User: The target is an S1-like domain-containing RNA-binding protein from Pseudomonas.

Target sequence: MALVGRYNSLQIVKHTDFGLYLDGGADGEILLPNRYIPKDEPTEVEDWLNVFVYLDSEDKLIATTEKSKLQVGEFASLKVKD

Starting antibody Fv, numbered sequentially along its heavy (H:) and light (L:) chains: VH: EVQLVESGGGLVQPGGSLRLSCAASGFTSNNGWIHWVRQAPGKGLEWVAYITVDGKYTDYADSVKGRFTISADTSKNTAYLQMNSLRAEDTAVYYCSRRFTDPYTNKRQEYWGQGTLVTVSS VL: DIQMTQSPSSLSASVGDRVTITCRASQAIITRLAWYQQKPGKAPKLLIYAASRLQSGVPSRFSGSGSGTDFTLTISSLQPEDFATYYCQSMSGLYTFGQGTKVEIK

Co-folded model of the target and the binder:
């Protein structure tokens, strides 16, 4: 299960033109957009990534590998999801 | 000792059905990905389907989609491939493999069974 | 759908030779490629994953390289046990195999 507003180790389950889908457990598949895909790690289906999970403007779960997101959105994301 | 054993192969007429089993033993992890890969006599390898050990994620090659169904029974450590509407071109040795990727190191472990022969002929 | 094309279809080589097998993907797959070895009557064996990562227990004479659409498996000094058929496989969500490359003794 993914924890909103935190980094999670999630498994890649699908590649698409839009990015990677990660297994969010009970939250379903979580998109990691193309621009956040790390260049220096394996990103095959079955591999794991450490990603920050937050809510977008439509209240959909989304992932990023960008560290600055954690500081900006941390409290707001948790309040919205709770 | 880790083992995968396929069973359920045999001779079947076109349009018929078979269920293959992939029984696992000696695994200490409850996660992983189970794949079926087939090889027609004298031909190359063809990926058929996968299922996660927990049964949550599945996918199929286009050549079998709609005819084959993959499933898992976690209590028996066994995956199944239900093959319906069989055709002559489904004749092959069917292998199962189980893959585990460590969530911390991303190191891969991969195990294969011995294969089971399916012959689709009138 | 991703198509994987291997070259050559077969080759003859002597023990000690350097062998190079290529694989081309119809679309870019980054480094999402595996190499397998198969001997007659046996299941395939994983050699290389993520294009260049050597699987545990595989001899260091095997190496992989490439990214995008063009990939290479190299055997630096061919051994008697290396006579087999080699397959590349896309790992980019579609698990398509190449047609195989048979390495035969000269």
């Amino acid at each position: 299960m993914a924890l909103v507003g935190r980094y999670n180790s999630l498994q890649i389950v699908k590649h698409t033109d839009f990015g990677l889908y990660l297994d969010g457990g009970a939250d379903g598949e979580i998109l990691l957009p193309n621009r956040y895909i790390p260049k220096d790690e394996p990103t095959e289906v079955e591999d794991w990534l450490n990603v920050f999970v937050y809510l977008d403007s439509e209240d959909k779960l989304i992932a990023t590998t960008e560290k600055s997101k954690l500081q900006v959105g941390e409290f707001a994301s948790l309040k919205v999801k709770d | 000792e880790v083992q995968l054993v396929e069973s359920g192969g045999g001779l079947v007429q076109p349009g018929g059905s078979l269920r293959l089993s992939c029984a696992a033993s000696g695994f200490t992890s409850n996660n992983g990905w189970i794949h079926w890969v087939r090889q027609a006599p004298g031909k190359g390898l063809e990926w058929v389907a996968y299922i996660t050990v927990d049964g949550k994620y599945t996918d199929y090659a286009d050549s079998v989609k709609g005819r084959f169904t993959i499933s898992a029974d976690t209590s028996k450590n066994t995956a199944y491939l239900q093959m319906n509407s069989l055709r002559a071109e489904d004749t092959a040795v069917y292998y199962c493999s189980r893959r585990f990727t460590d969530p911390y190191t991303n190191k891969r472990q991969e195990y294969w069974g011995q294969g089971t022969l399916v012959t689709v002929s009138s | 759908d991703i198509q994987m094309t291997q070259s050559p279809s077969s080759l003859s080589a002597s023990v000690g030779d350097r062998v190079t097998i290529t694989c081309r993907a119809s679309q870019a797959i980054i480094t999402r490629l595996a190499w397998y070895q198969q001997k007659p009557g046996k299941a395939p064996k994983l050699l290389i994953y993520a294009a260049s990562r050597l699987q545990s227990g595989v001899p260091s004479r095997f190496s992989g390289s490439g990214s995008g659409t063009d990939f290479t498996l190299t055997i630096s000094s061919l051994q008697p046990e290396d006579f087999a058929t080699y397959y590349c496989q896309s790992m980019s969500g579609l698990y398509t195999f190449g047609q195989g490359t048979k390495v035969e003794i000269k």

Expert: All structures and effects on binding here are computed predictions, not measurements.

User: H:Arg99 forms a salt bridge with the target's Glu46, and L:Arg53 rests against its Pro42. In the model, do lysine in place of H:Arg99 and glutamine in place of L:Arg53 tighten or loosen the complex?

Expert: Neither; the modelled complex is about as stable, so the starting design stays. The lysine only grazes Glu46, the glutamine makes no lasting contact, and light-chain hydrogen bonds to His15 and Glu46 disappear. These contacts seem dispensable.

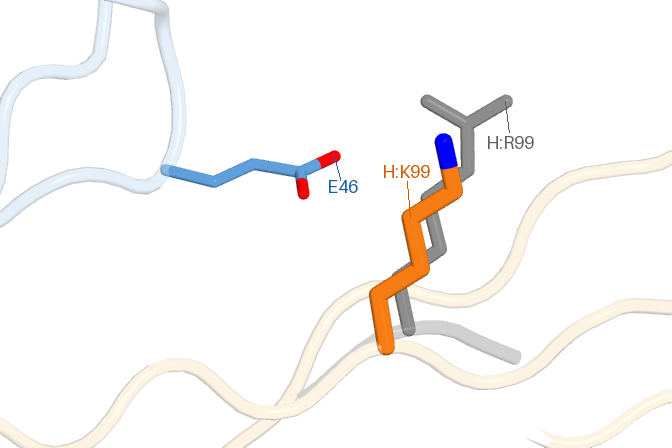
Lysine in place of H:Arg99 near Glu46, with the old side chain gray, the new one orange and target residues blue. Each close-up shows one of several predicted models, with close polar atoms joined by dashes; a bond that most other predictions lack is treated as absent in the text.

User: H:Trp33 lies against Gln11, Val13, Val45 and Glu46. H:Thr101 touches Glu46 and Trp48, and its backbone hydrogen-bonds to Trp48. Are phenylalanine in place of H:Trp33 and proline in place of H:Thr101 expected to increase affinity?

Expert: No; a decrease is expected, and no reliable binding arrangement emerges. Proline lacks a backbone NH and might disrupt the pairing with Trp48, but this design cannot separate the substitutions.

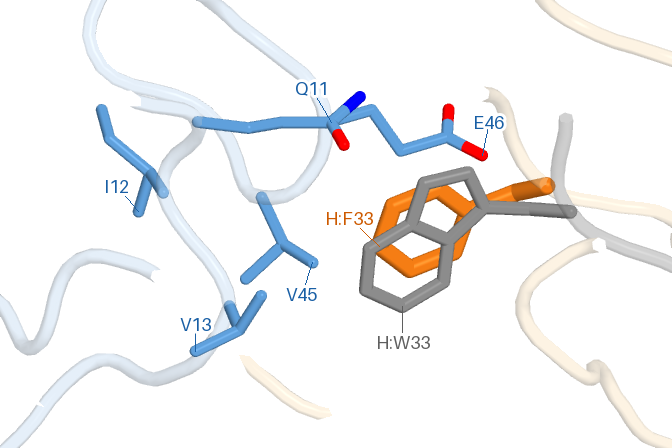
Phenylalanine in place of H:Trp33, with Gln11, Val13, Val45 and Glu46.

User: L:Ala50 contacts Pro42 and Glu44, L:Ser92 hydrogen-bonds to His15, and L:Tyr95 touches Val45 and hydrogen-bonds to Glu46. Do phenylalanine in place of L:Ala50 and glutamates in place of L:Ser92 and L:Tyr95 impair binding?

Expert: Yes, predicted binding is impaired, and the antibody's placement becomes uncertain. Added negative charge may repel this acidic surface, or the phenylalanine may crowd it.

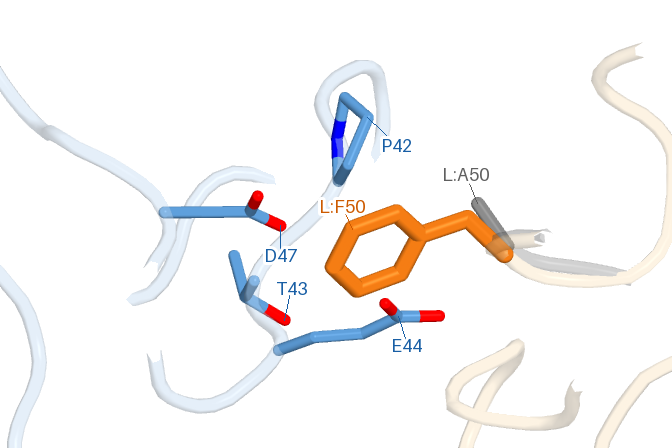
Phenylalanine in place of L:Ala50, overlaid on the earlier pose beside Pro42, Thr43, Glu44 and Asp47.

User: H:Tyr57 lies across Val13, Asp23 and Glu29, hydrogen-bonding to Asp23. Does threonine in place of H:Tyr57 tighten or loosen the modelled complex?

Expert: It loosens it greatly, leaving no trustworthy predicted pose. Threonine is probably too short to cover Val13 and reach Asp23 as the tyrosine does.

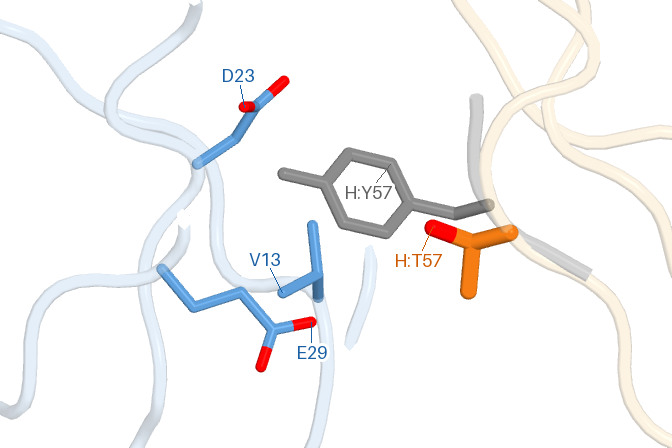
Threonine in place of H:Tyr57, with Val13, Asp23 and Glu29.

User: H:Pro103 sits against Trp48. Is valine in place of H:Pro103 expected to increase affinity?

Expert: No; little change is expected, so it is not kept. Valine also meets Trp48, and H:Thr101 gains a hydrogen bond to the Glu46 backbone. One small nonpolar residue apparently serves as well as the other.

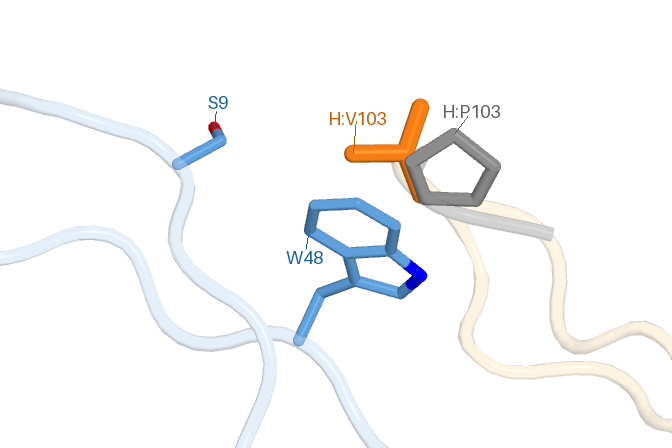
Valine in place of H:Pro103, with Ser9 and Trp48.

User: H:Trp33 and H:Tyr57 flank Val13, while H:Asp102 brushes Trp48. Does valine in place of all three impair binding?

Expert: Yes, predicted binding is impaired, with no dependable pose. Losing two broad rings plausibly uncovers the surface around Val13, though no single substitution can be blamed.

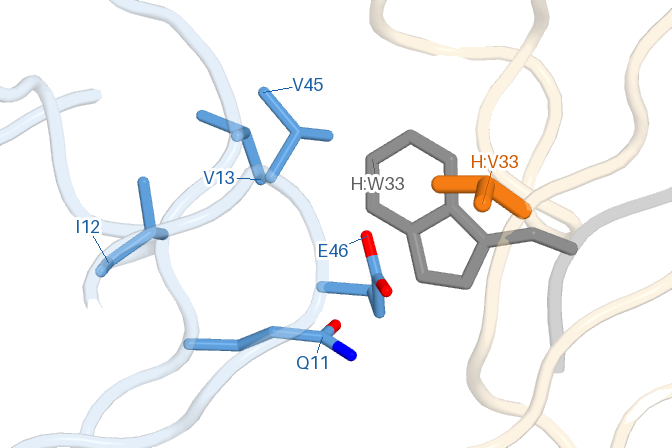
Valine in place of H:Trp33, with Gln11, Val13, Val45 and Glu46.

User: L:Met91 leans on Glu44. In the model, does lysine in place of L:Met91 tighten or loosen the complex?

Expert: It tightens the modelled complex, making this the best design so far. Lysine still leans on Glu44, while hydrogen bonds from L:Ser92 and L:Gly93 to His15 and from L:Tyr95 to Glu46 vanish. Positive charge may suit the acidic surroundings, but no new salt bridge appears, so the contacts don't explain the gain.

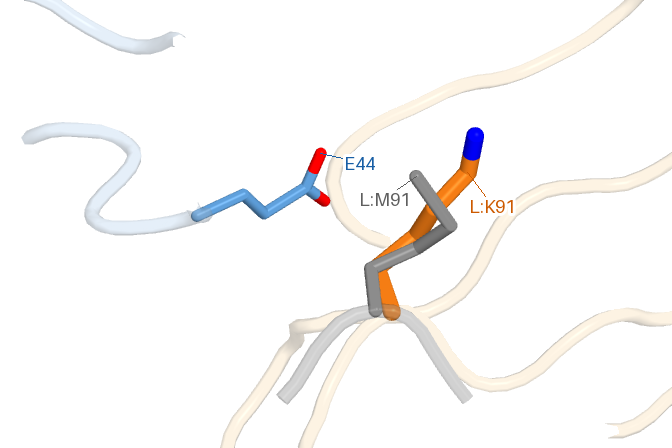
Lysine in place of L:Met91, beside Glu44.

User: H:Trp33 covers the patch around Val13 and Val45, and H:Pro103 now touches Trp48 and bonds to Ser9 through its backbone. Are phenylalanine in place of H:Trp33 and arginine in place of H:Pro103 expected to increase affinity?

Expert: No; little change is expected, and neither is kept. Phenylalanine covers the same residues, arginine adds contact with Ser9, and H:Tyr50 reaches Val13 and Val45. A smaller ring seems adequate, which casts suspicion on proline at H:101 in the earlier pairing.

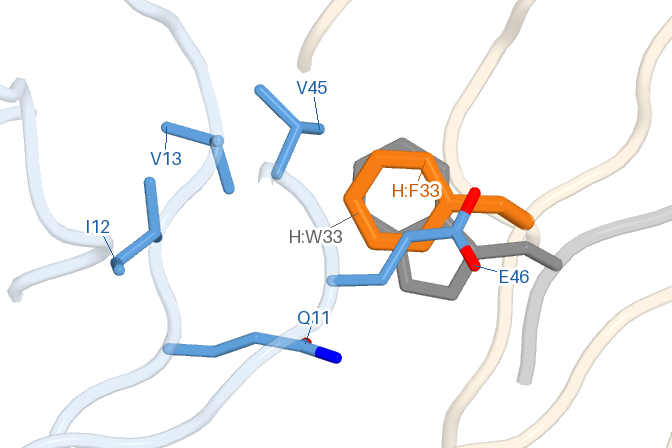
Phenylalanine in place of H:Trp33, with Gln11, Val13, Val45 and Glu46.

User: L:Arg53 touches Pro42 and now hydrogen-bonds to the Asp40 backbone. Does tyrosine in place of L:Arg53 impair binding?

Expert: No; predicted binding is left intact, though not improved, so arginine stays. Tyrosine meets Pro42 but drops the hydrogen bond, suggesting a tolerant position.

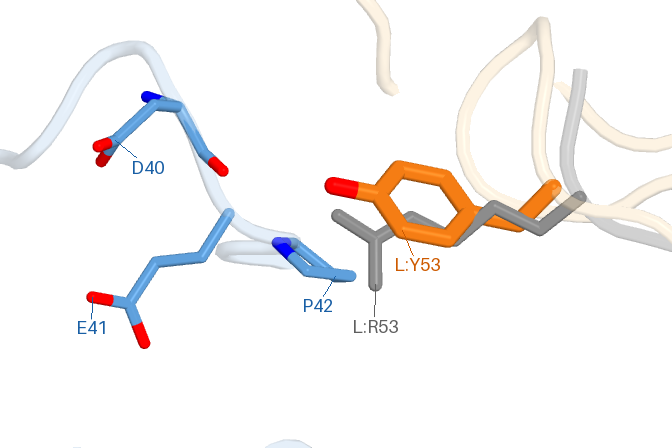
Tyrosine in place of L:Arg53, with Asp40, Glu41 and Pro42.

User: H:His35 hydrogen-bonds to Glu46, H:Arg108 forms salt bridges with Glu44 and Asp47, and L:Gly93 skims His15. Do valine in place of H:His35, histidine in place of H:Arg108 and asparagine in place of L:Gly93 tighten or loosen the modelled complex?

Expert: They loosen the predicted complex greatly. Valine loses Glu46, histidine manages only a hydrogen bond to Asp47, and asparagine still just skims His15. Depriving the acidic cluster of its partners is the likely cause, although the individual costs are unknown.

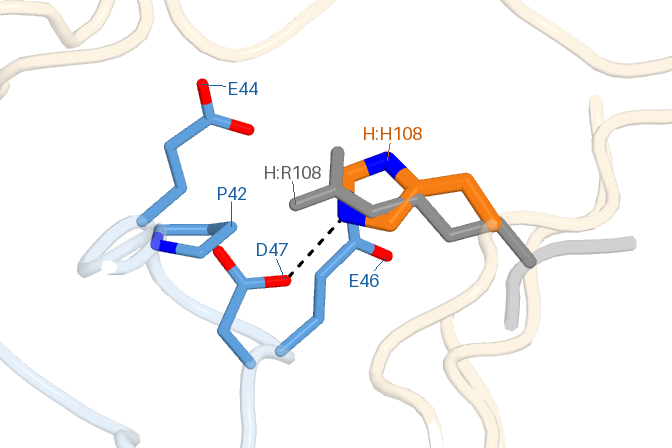
Histidine in place of H:Arg108, with Pro42, Glu44, Glu46 and Asp47.

User: H:Pro103 contacts Ser9 and Trp48, whereas H:Gln109 has no consistent target contact. Are valine in place of H:Pro103 and threonine in place of H:Gln109 expected to increase affinity?

Expert: Yes, an increase is expected, and both join L:Lys91 in the best design so far. Valine keeps only Trp48, threonine stays off the target, and light-chain hydrogen bonds to Asp40 and Glu44 disappear. These contacts don't explain the gain. Valine alone was neutral in the starting design, so the combination may affect loop shape.

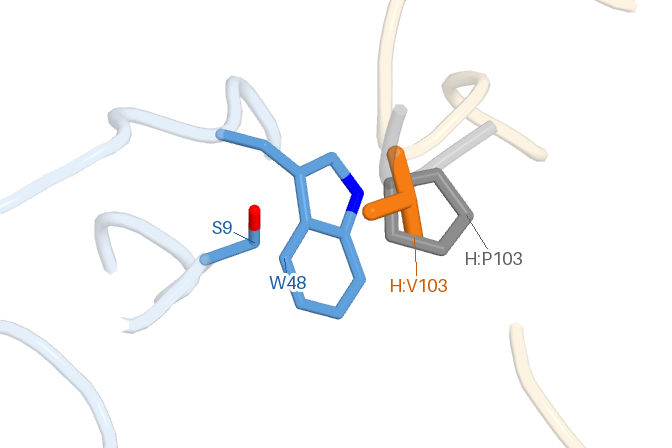
Valine in place of H:Pro103, with Ser9 and Trp48.

User: H:Thr101 now hydrogen-bonds to the Glu46 backbone as well as to Trp48, and L:Lys91 touches Glu44. Do valine in place of H:Thr101 and arginine in place of L:Lys91 impair binding?

Expert: Yes, predicted binding is impaired. Arginine gains a salt bridge to Glu44, and H:Arg99 one to Glu46, but valine loses the Glu46 backbone bond. The missing hydroxyl may outweigh those gains, or arginine may fit less well.

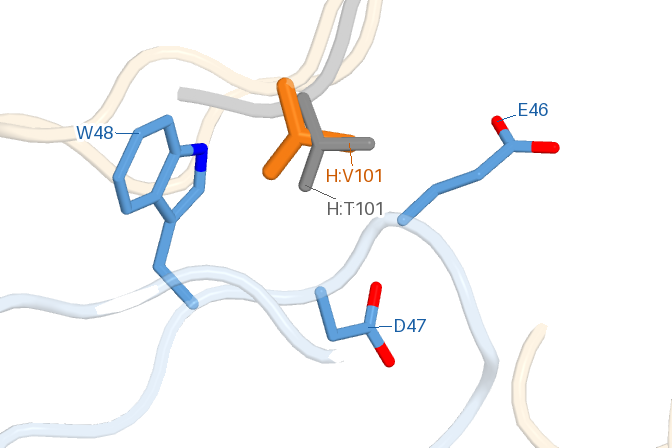
Valine in place of H:Thr101, with Glu46, Asp47 and Trp48.

User: With threonine still bonding to Glu46 and Trp48, does histidine in place of H:Thr101 tighten or loosen the modelled complex?

Expert: Neither; predicted binding is about the same, so threonine stays. Histidine keeps both hydrogen bonds and adds one to Asp47, but packs less against Trp48. The changes may offset each other.

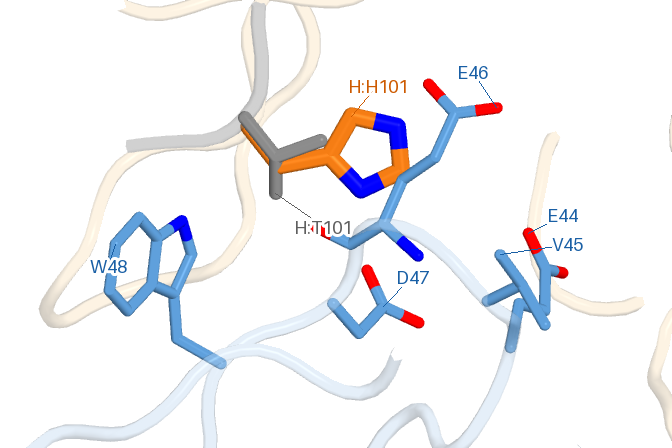
Histidine in place of H:Thr101, beside Glu44 through Trp48.

User: Unlike H:Thr101, H:Thr52 and L:Ser92 currently make no regular target contact. Are serine in place of H:Thr52, histidine in place of H:Thr101 and glutamine in place of L:Ser92 expected to increase affinity?

Expert: Yes, an increase is expected, and all three enter the best design so far. Histidine now bonds to Glu46 itself, besides its backbone, Asp47 and Trp48. Serine stays clear and glutamine grazes His15, while H:Asp54 comes close to the like-charged Asp23. Histidine alone was neutral, so its partners presumably matter, perhaps by adjusting the fit.

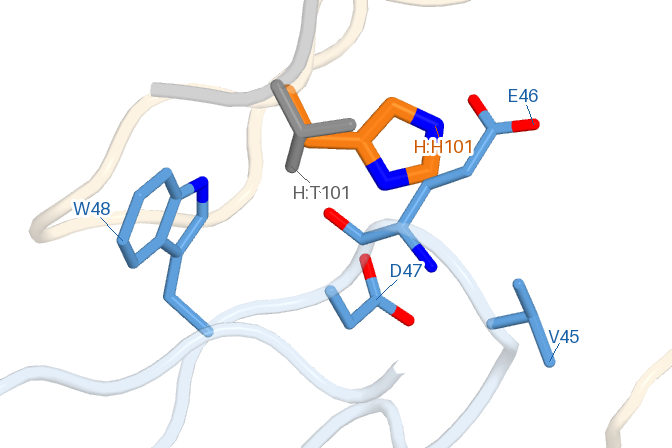
Histidine in place of H:Thr101, beside Val45 through Trp48.

User: H:His101 thus engages Glu46, Asp47 and Trp48. Does glycine in place of H:His101 impair binding?

Expert: Yes, predicted binding is impaired. Glycine holds none of those contacts, and new ones from H:Trp33 and H:Arg99 to Glu46 don't compensate. The missing polar side chain and a floppier backbone probably both contribute.

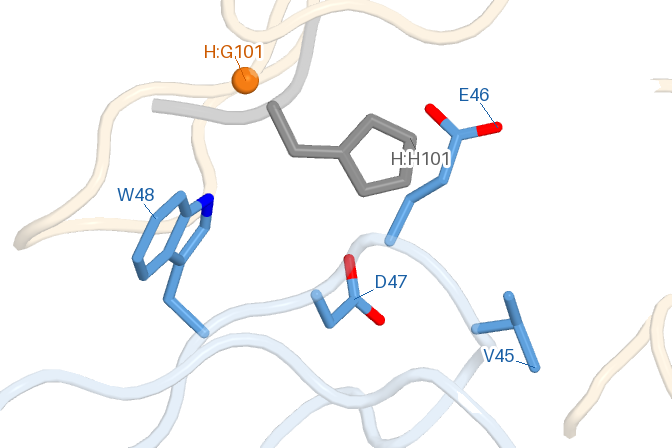
Glycine in place of H:His101, beside Val45 through Trp48.

User: H:Asn106 touches Pro42 and Asp47 and hydrogen-bonds to the Trp48 backbone. L:Arg32 lies against His15 and Glu44 and hydrogen-bonds to Thr43. Do tyrosine in place of H:Asn106 and tryptophan in place of L:Arg32 tighten or loosen the modelled complex?

Expert: They loosen the predicted complex greatly. Tyrosine loses hold of the target, and H:His101 loses a bond to Glu46. Tryptophan keeps arginine's contacts and adds Leu20, but removes a positive charge near Glu44. Either substitution could be responsible.

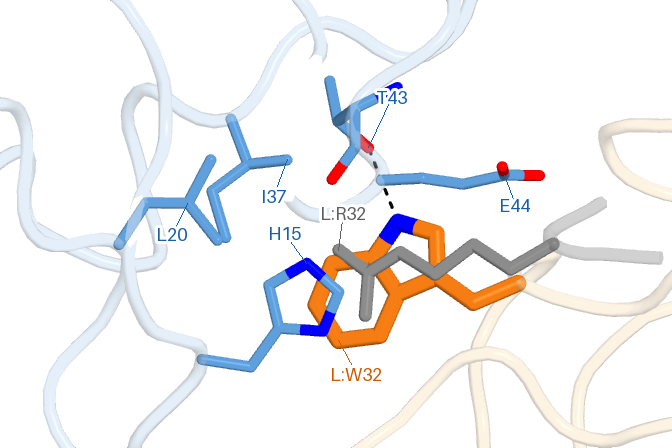
Tryptophan in place of L:Arg32, with His15, Leu20, Ile37, Thr43 and Glu44.

User: Which design is best overall?

Expert: The one carrying H:Ser52, H:His101, H:Val103, H:Thr109, L:Lys91 and L:Gln92. It is predicted to bind far better than the start, with a confidently modelled interface.

Its sequence is: VH: EVQLVESGGGLVQPGGSLRLSCAASGFTSNNGWIHWVRQAPGKGLEWVAYISVDGKYTDYADSVKGRFTISADTSKNTAYLQMNSLRAEDTAVYYCSRRFHDVYTNKRTEYWGQGTLVTVSS VL: DIQMTQSPSSLSASVGDRVTITCRASQAIITRLAWYQQKPGKAPKLLIYAASRLQSGVPSRFSGSGSGTDFTLTISSLQPEDFATYYCQSKQGLYTFGQGTKVEIK

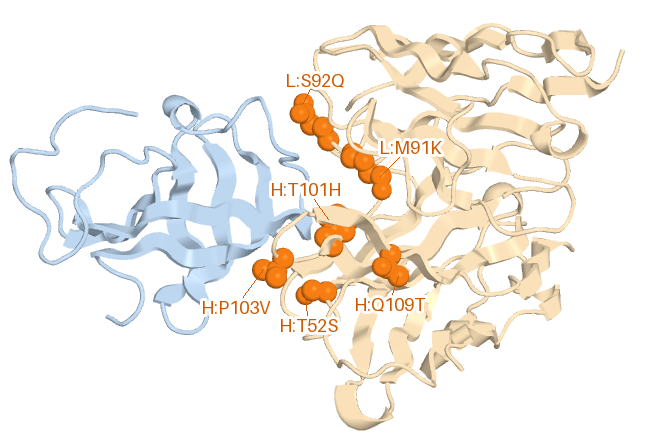
The whole final complex, with the target pale blue, the binder pale orange and the changed side chains as orange spheres.

User: What does this target want from a binder?

Expert: The predictions favor positive charges and hydrogen-bonding groups facing the target's Glu44, Glu46 and Asp47, supplied by H:Arg108, H:His35, L:Lys91 and histidine or threonine at H:101. They favor aromatic rings around Val13: tyrosine at H:57, and tryptophan or phenylalanine at H:33. H:Asn106 and L:Arg32 are worth keeping, while H:99, H:103 and L:53 tolerate some variety.

They argue against small side chains replacing those rings, glycine at H:101 (and probably proline or valine), and, less certainly, new acidic residues at L:92 and L:95. Extra salt bridges alone do not ensure better predicted binding.